The target is a DUF4365 domain-containing protein from Bacillota, with the sequence: MGNIESTIEYIEDTITEQHIKEGISKEYVKAIAYYTGLNIKEYEYDYGIDGTFSGVKVRDGRIVSNGFNLDFQLKASVNVVEEGDAVKYNLEAKNYNDLVDEETGTPRILILYKLPRDKETWINVNKDKTIFNCCAWWCYLRGKEPTNNKEKKTIRIPKNQQFDEKSLKQLMNQVMRGELI

The starting design is a 93-residue minibinder: GGGDDDEERRRRFIAILLVIKFALLYAKYKSGLMTFDEMKADAKELAAAARAQGQDLMEVLRRDSENDGDDPPPNSIAIEQPSPEFVAEVFSN

The two are predicted to dock like this:
Amino acid sequence: MGNIESTIEYIEDTITEQHIKEGISKEYVKAIAYYTGLNIKEYEYDYGIDGTFSGVKVRDGRIVSNGFNLDFQLKASVNVVEEGDAVKYNLEAKNYNDLVDEETGTPRILILYKLPRDKETWINVNKDKTIFNCCAWWCYLRGKEPTNNKEKKTIRIPKNQQFDEKSLKQLMNQVMRGELI
Amino acid sequence: GGGDDDEERRRRFIAILLVIKFALLYAKYKSGLMTFDEMKADAKELAAAARAQGQDLMEVLRRDSENDGDDPPPNSIAIEQPSPEFVAEVFSN
Repeated sequence: MGNIESTIEYIEDTITEQHIKEGISKEYVKAIAYYTGLNIKEYEYDYGIDGTFSGVKVRDGRIVSNGFNLDFQLKASVNVVEEGDAVKYNLEAKNYNDLVDEETGTPRILILYKLPRDKETWINVNKDKTIFNCCAWWCYLRGKEPTNNKEKKTIRIPKNQQFDEKSLKQLMNQVMRGELI
Repeated sequence: GGGDDDEERRRRFIAILLVIKFALLYAKYKSGLMTFDEMKADAKELAAAARAQGQDLMEVLRRDSENDGDDPPPNSIAIEQPSPEFVAEVFSN
């Protein structure tokens, strides 16, 4: 209940294009989590992650946490470049260094949401569905070398690592089997 | 132009967000993350929030249900919207 009201108030309080892009990407990620049957938690403060996908189970007729979590950082941008079999994005150096860090207790991924430059095409709603243009990708950066860059680190994400219901289900299965750390 | 154009743009984005929020409630219900009674309660709260913004959630959902339904672009992602019959049931007593 508070999340619904807070999100509506957030959209009303944000008159900038950047806040709208972020809101769209957050709603998309929530949709994927719900279709995957996961709980999702969003954080107000940027301490290196934007949210957490949490597994659930049924106990005594109640839905409760199953103790398996996947952290994520979310970036929404019109500046995602598709080249061949990959997408390129200039990620803030601090965020890159947060994502490569091995001294963490919860696995984490980056989710990159690409928006078309024409904002009239960001969301199309029709009688059967809400269409989110364009698409999203995920990557796992743990253990890569930190950057000494002052501002940005260019990353490349394979186009076949689309972030959708199928991939999130597979990622959570890996978390539950101890294969994603 | 002026402030009226900006206000109309904000109202359109609020309406789109309300459609998305309702579709997310439906997704939670379909996935088993909430019961139908919980969805009804949350939908009523969403309708109240919409009214606070000068919007009628049922009317917003009705207008979008009359859209053509063009095929999505190849790289787009779509979430399902509930049928008008389901919407009516959610808001019934």

The site combines a target helix, from about Ile20 to Tyr35, with a largely strand-and-loop segment from Lys119 to Cys135. The binder lays its first helix across both, and its short strand, residues 77 to 80, forms backbone hydrogen bonds with target Thr130 and Phe132. Structures and outcomes alike are computed, not measured, with each effect obtained by comparing predicted interfaces. Changes are always made in the binder, and each trial is built on and compared with the reference, the best design so far.

## Trial 1: Lys21→His

Lys21→His leaves the ranking about the same. Lys21, in the binder's first helix, forms a salt bridge with target Glu27 and touches Thr7, but lies near the like charge of target Lys30. Histidine gives up both charge interactions and rests against target Ile4 and Glu27. The lost attraction and the relieved repulsion may offset each other. Lysine stays.

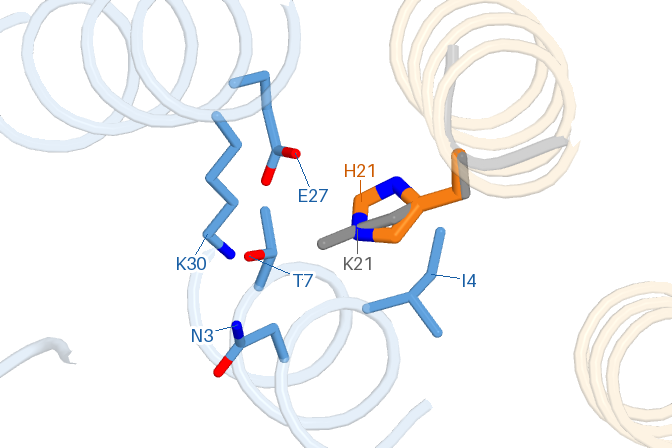
Lys21→His, with the old side chain in gray, the new one in orange, and target residues including Ile4, Thr7, Glu27 and Lys30 in blue. These views use one predicted model apiece and draw its polar contacts as dashes; a bond that most other predictions lack is treated as absent in the text.

## Trial 2: Lys21→Arg

With Lys21→Arg, predicted binding is essentially unchanged. Arginine keeps the salt bridge to target Glu27 and remains close to target Lys30, so the balance of charges is probably much as before. Elsewhere, binder Phe13 gains contact with target Ile15, while binder Ile20 loses target Thr130. The change is not kept.

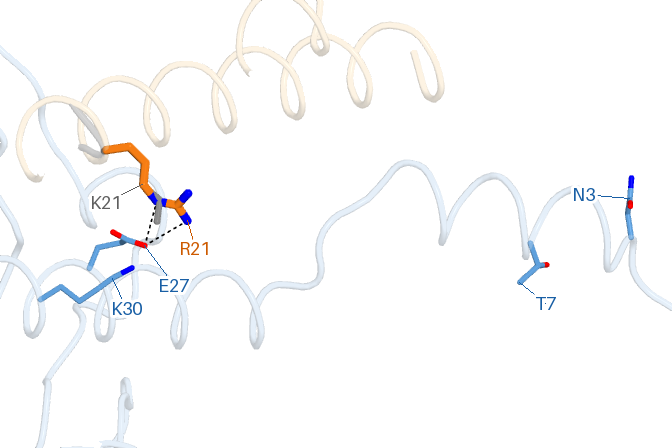
Lys21→Arg beside target Thr7, Glu27 and Lys30.

## Trial 3: Asn75→Ile

Asn75→Ile ranks worse and is set aside. Asn75 lies in the loop before the binder's strand and only grazes target Cys134 and Cys135. The variant cannot be placed reliably on the target, and such marginal contacts do not explain the loss. A branched hydrophobic residue may suit the loop's shape less well.

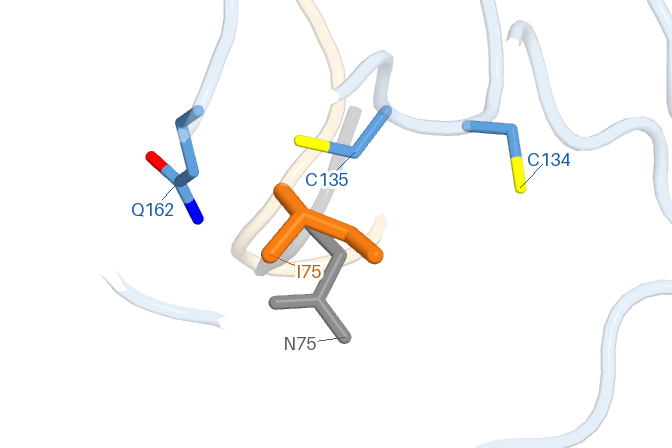
Asn75→Ile near target Cys134, Cys135 and Gln162.

## Trial 4: Asn67→Arg

Predicted affinity holds steady with Asn67→Arg. At this binder loop position, both side chains form a hydrogen bond to the backbone of target Val125. Arginine's extra length and charge find no new partner, which may be why they add nothing. Asparagine remains.

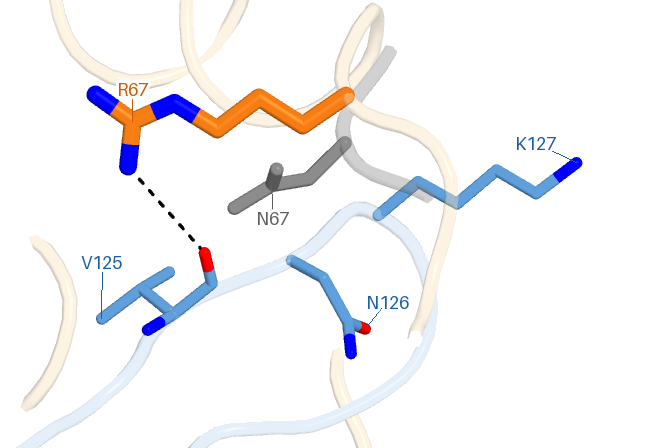
Asn67→Arg with target Val125, Asn126 and Lys127.

## Trial 5: Ile14→Ala

Ile14→Ala makes no clear difference to the modelled interface. Although the position belongs to the binder's first helix, neither residue makes a consistent contact with the target, so trimming the side chain appears to remove little of use. The starting design is still the reference.

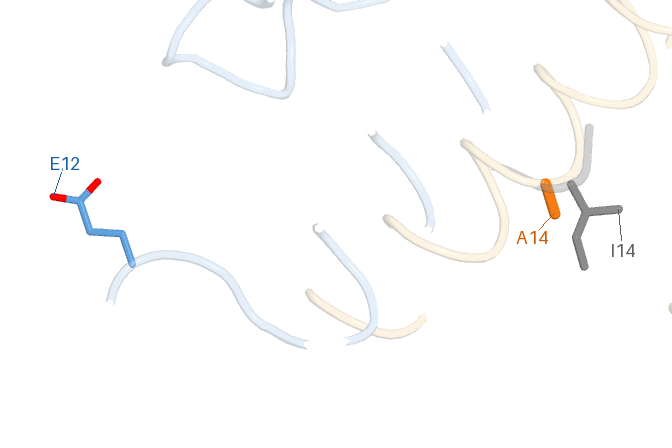
Ile14→Ala shown with target Glu12.

## Trial 6: Leu33→Val

Leu33→Val is expected to reduce affinity. From the loop after the binder's first helix, Leu33 reaches target Tyr34, Gly37 and Leu38, at the end of the target helix. No dependable binding arrangement emerges for the variant. Valine is also hydrophobic, but is shorter and branches nearer the backbone, so it may fail to reach this patch. Leucine is retained.

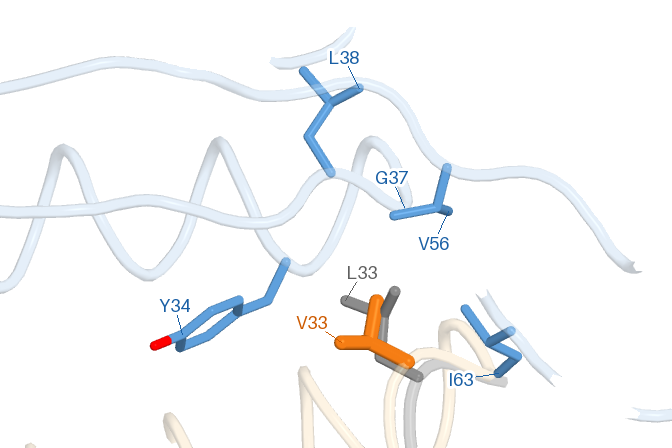
Leu33→Val beside target Tyr34, Gly37 and Leu38.

## Trial 7: Ile77→Phe

With Ile77→Phe, the modelled interface improves greatly. Ile77, on the binder's strand, touches target Tyr28 and shares a backbone hydrogen bond with target Phe132. Phenylalanine preserves both and also packs against target Ala31, Ile32, Tyr35 and Phe132. Its broad ring appears to fill a hydrophobic, aromatic-lined pocket between the target's helix and strand that isoleucine only partly occupies. This variant becomes the reference.

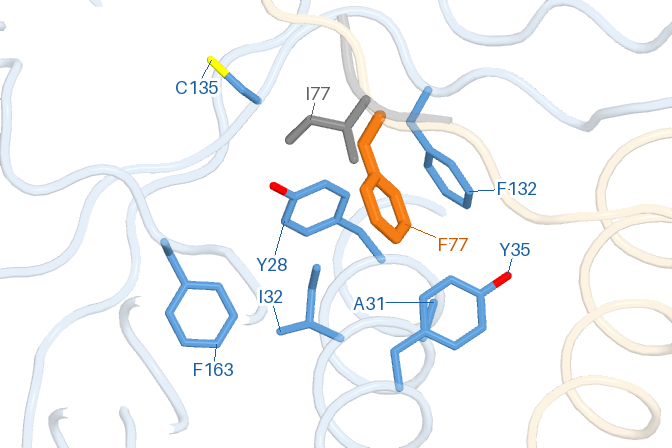
Ile77→Phe among target Tyr28, Ala31, Ile32, Tyr35 and Phe132.

## Trial 8: Asp6→Gly

Asp6→Gly ranks about level with the new reference. Asp6, near the start of the binder's first helix, lies against target Asp13, bringing two negative charges together. Glycine removes that repulsion but also the contact, and it generally favors helices less. These effects may be small or may cancel, and Asp6 stays.

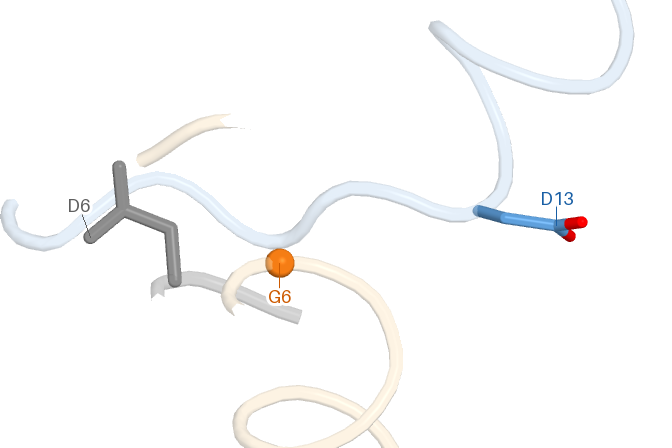
Asp6→Gly next to target Asp13.

## Trial 9: Leu24→Tyr

Predicted binding is far weaker after Leu24→Tyr. Binder Leu24 sits where the first helix meets the target helix, against target Glu27, Lys30 and Ala31. The tyrosine variant has no well-defined position on the target. A plausible reason is that the closely packed helices leave too little room for a long, rigid ring with a polar tip. The reference keeps leucine.

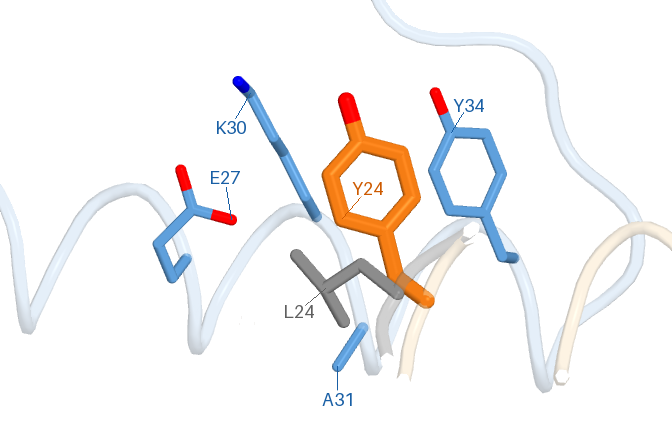
Leu24→Tyr with target Glu27, Lys30, Ala31 and Tyr34.

## Trial 10: Phe13→Trp

Predicted affinity rises with Phe13→Trp. Phe13, in the binder's first helix, contacts target Ile20, Lys119 and Trp122. Tryptophan keeps target Ile20 and Trp122 and trades Lys119 for Ile24 and Ile123. The larger indole ring seems to cover this hydrophobic patch more fully, spanning both parts of the site. Trp13 joins Phe77 in the reference.

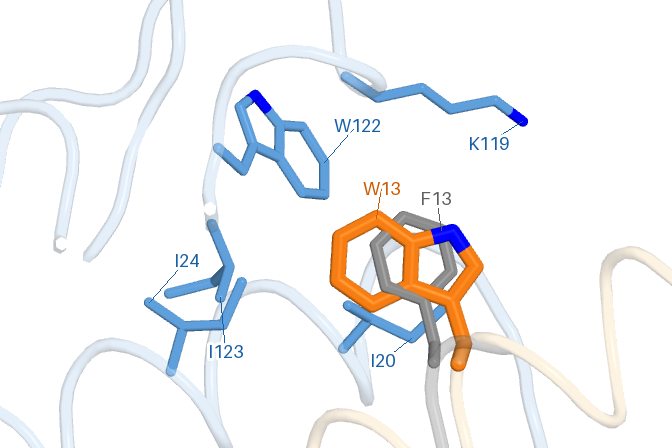
Phe13→Trp among target Ile20, Ile24, Lys119, Trp122 and Ile123.

## Trial 11: Val19→Ile + Asn67→Leu

Val19→Ile + Asn67→Leu has little effect on the ranking. In the binder's first helix, isoleucine rests on target Val125 just as valine does. In the loop, binder Asn67 hydrogen-bonds to the backbone of target Val125 and Lys127, whereas leucine simply leans on target Asn126. Those bonds may be dispensable, although compensation between the two changes cannot be excluded. Neither is carried forward.

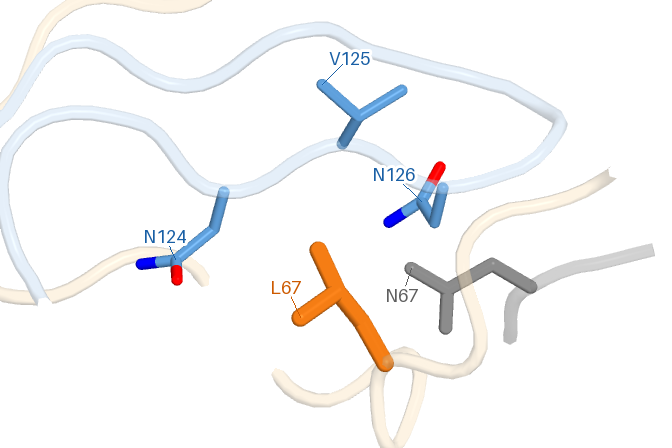
Asn67→Leu near target Asn124, Val125 and Asn126, with the old binder laid onto the new pose.

## Trial 12: Lys28→Tyr

The modelled interface deteriorates sharply with Lys28→Tyr. Binder Lys28, late in the first helix, lies against target Tyr34, a pairing that generally suits lysine's flexible chain and positive charge. The variant's placement is too uncertain to assign contacts. A stiff, neutral ring may be unable to settle against target Tyr34 in the same way. Lys28 remains.

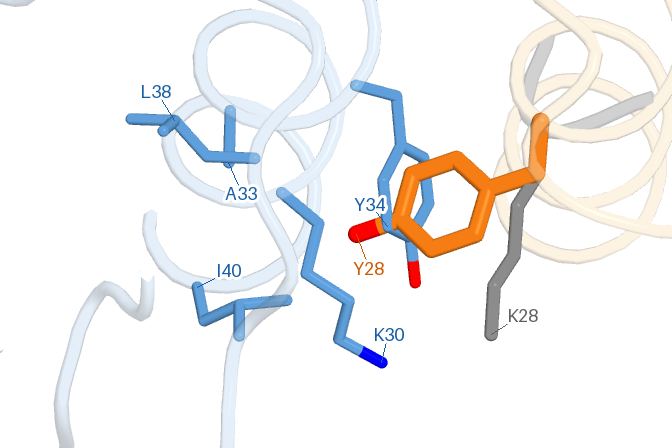
Lys28→Tyr near target Lys30, Ala33 and Tyr34, with the variant laid onto the earlier design's pose.

## Trial 13: Trp13→Arg

Trp13→Arg ranks far worse. The binder loses tryptophan's packing against target Ile20, Ile24, Trp122 and Ile123, and arginine instead brings a positive charge close to target Lys119. Lost hydrophobic burial and added repulsion probably both contribute. Tryptophan, which ranks above both phenylalanine and arginine here, is kept.

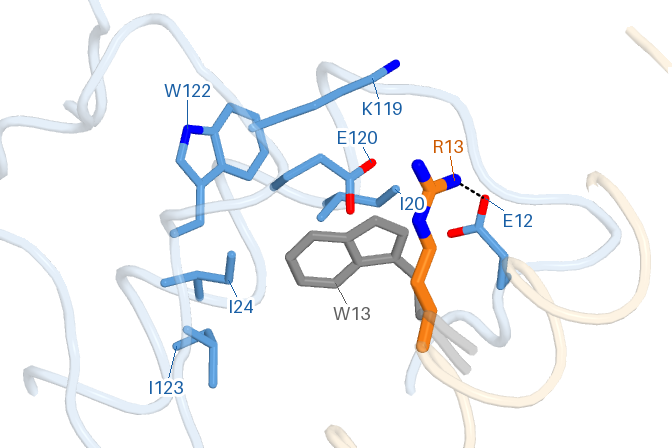
Trp13→Arg with target Ile20, Ile24, Lys119, Trp122 and Ile123.

## Trial 14: Phe77→Ser

Predicted affinity falls steeply with Phe77→Ser. Serine retains the backbone bond to target Phe132 and the contact with target Tyr28, to which it adds a hydrogen bond. However, the packing against target Ala31, Ile32, Tyr35 and Phe132 disappears. Other contacts shift too, with binder Trp13 losing target Ile123, and binder Ile20 and Ile79 no longer packing against target Thr130. A polar bond appears to be a poor substitute for filling the pocket, and Phe77 stays.

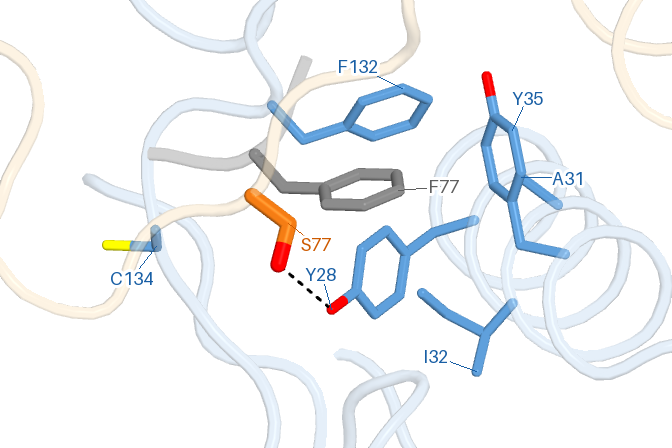
Phe77→Ser among target Tyr28, Ala31, Ile32, Tyr35 and Phe132.

## Trial 15: Asp68→Asn + Ala78→Trp

Asp68→Asn + Ala78→Trp leaves predicted binding much as it was. Neutralizing binder loop residue 68 replaces its salt bridge to target Lys127 with simple contact. On the binder's strand, tryptophan keeps alanine's contact with target Lys129 and extends to Ile131. A loss may balance a gain, or both may be minor. Neither change is adopted.

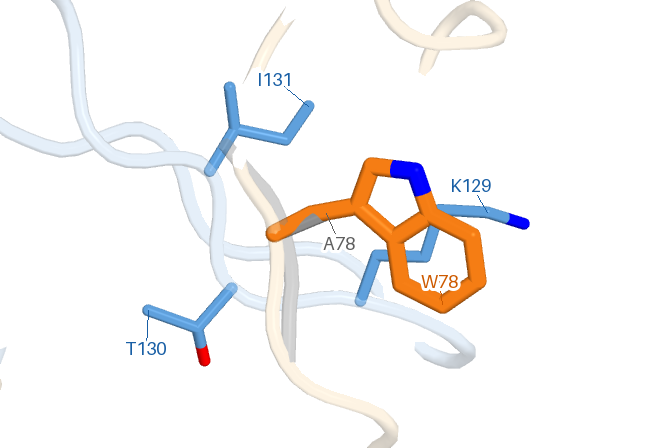
Ala78→Trp beside target Lys129, Thr130 and Ile131.

## Trial 16: Leu17→Phe + Asp70→Pro

Leu17→Phe + Asp70→Pro is expected to enhance affinity. In the binder's first helix, Leu17 only brushes target Gly23 and Ile24, while phenylalanine settles against target Ile20, Gly23, Ile24 and Glu27. Glycine's lack of a side chain plausibly leaves room for the flat ring. In the binder's loop, Asp70 scarcely reaches target Asn126, whereas proline rests on target Asn124 and may stiffen the backbone.

Elsewhere, binder Arg10 gains contact with target Ile15, and binder Gln81 loses target Lys127. Neither change is tested alone, so the credit belongs to the pair, and both enter the reference.

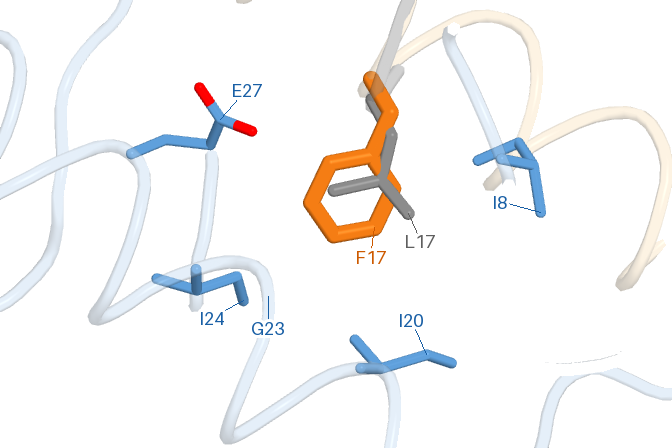
Leu17→Phe with target Ile20, Gly23, Ile24 and Glu27.

## Trial 17: Ala78→Val

Ala78→Val ranks about the same as the reference. Alanine now touches target Lys129 and Ile131, while valine touches only Lys129, and binder Phe77 gains a backbone hydrogen bond to target Cys134. Neighboring strand side chains point in opposite directions, so position 78 probably faces away from the pocket holding Phe77, which would fit its tolerance of different sizes. Alanine stays.

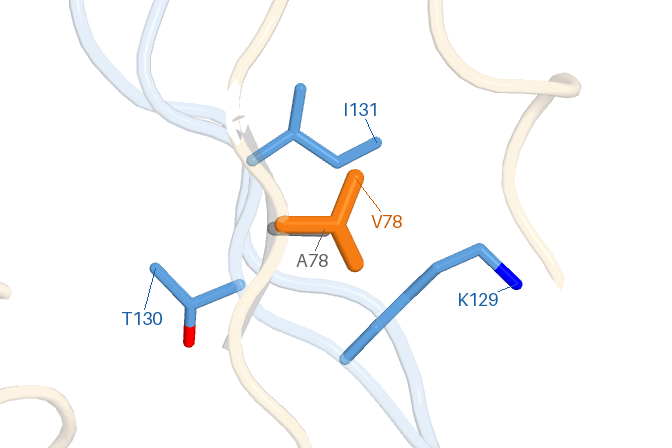
Ala78→Val beside target Lys129, Thr130 and Ile131.

## The resulting design

The best design carries Phe13→Trp + Leu17→Phe + Asp70→Pro + Ile77→Phe. It ranks far better than the starting design, and its interface is predicted with confidence.

Its sequence is: GGGDDDEERRRRWIAIFLVIKFALLYAKYKSGLMTFDEMKADAKELAAAARAQGQDLMEVLRRDSENDGPDPPPNSFAIEQPSPEFVAEVFSN

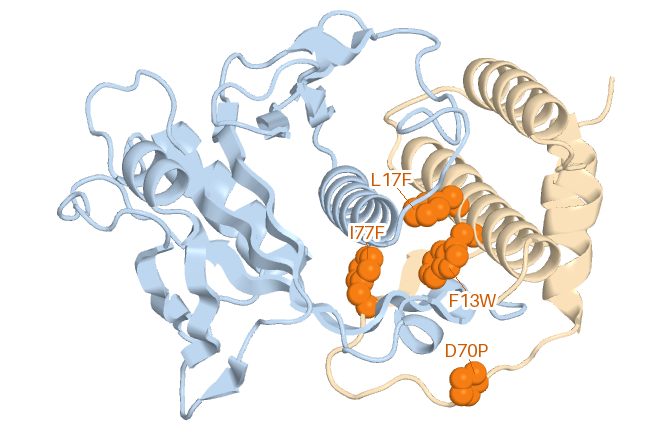
The whole final complex, with the target in pale blue, the binder in pale orange, and side chains that differ from the start as orange spheres.

## What the target wants from a binder

The predictions favor large aromatic side chains at two hydrophobic anchor points. Binder Phe77 occupies the pocket lined by target Tyr28, Ala31, Ile32, Tyr35 and Phe132, supported by backbone pairing of the strands. Binder Trp13 covers target Ile20, Ile24, Trp122 and Ile123. Binder Phe17 over target Gly23 and binder Pro70 against target Asn124 are favored as a pair.

Around these anchors, the predictions favor keeping the binder's Leu24 between the helices, Lys28 and Leu33 against target Tyr34, and Asn75 in the loop. Binder positions 6, 14, 19, 21, 67, 68 and 78 tolerate the changes tried, some only in pairs, without clear benefit.

The choices to avoid are a small polar residue at 77, a positive charge at 13, the shorter valine at 33, isoleucine at 75, and tyrosine at 24 or 28. Aromatic bulk appears to strengthen predicted binding only where the target offers both room and a hydrophobic surface to receive it.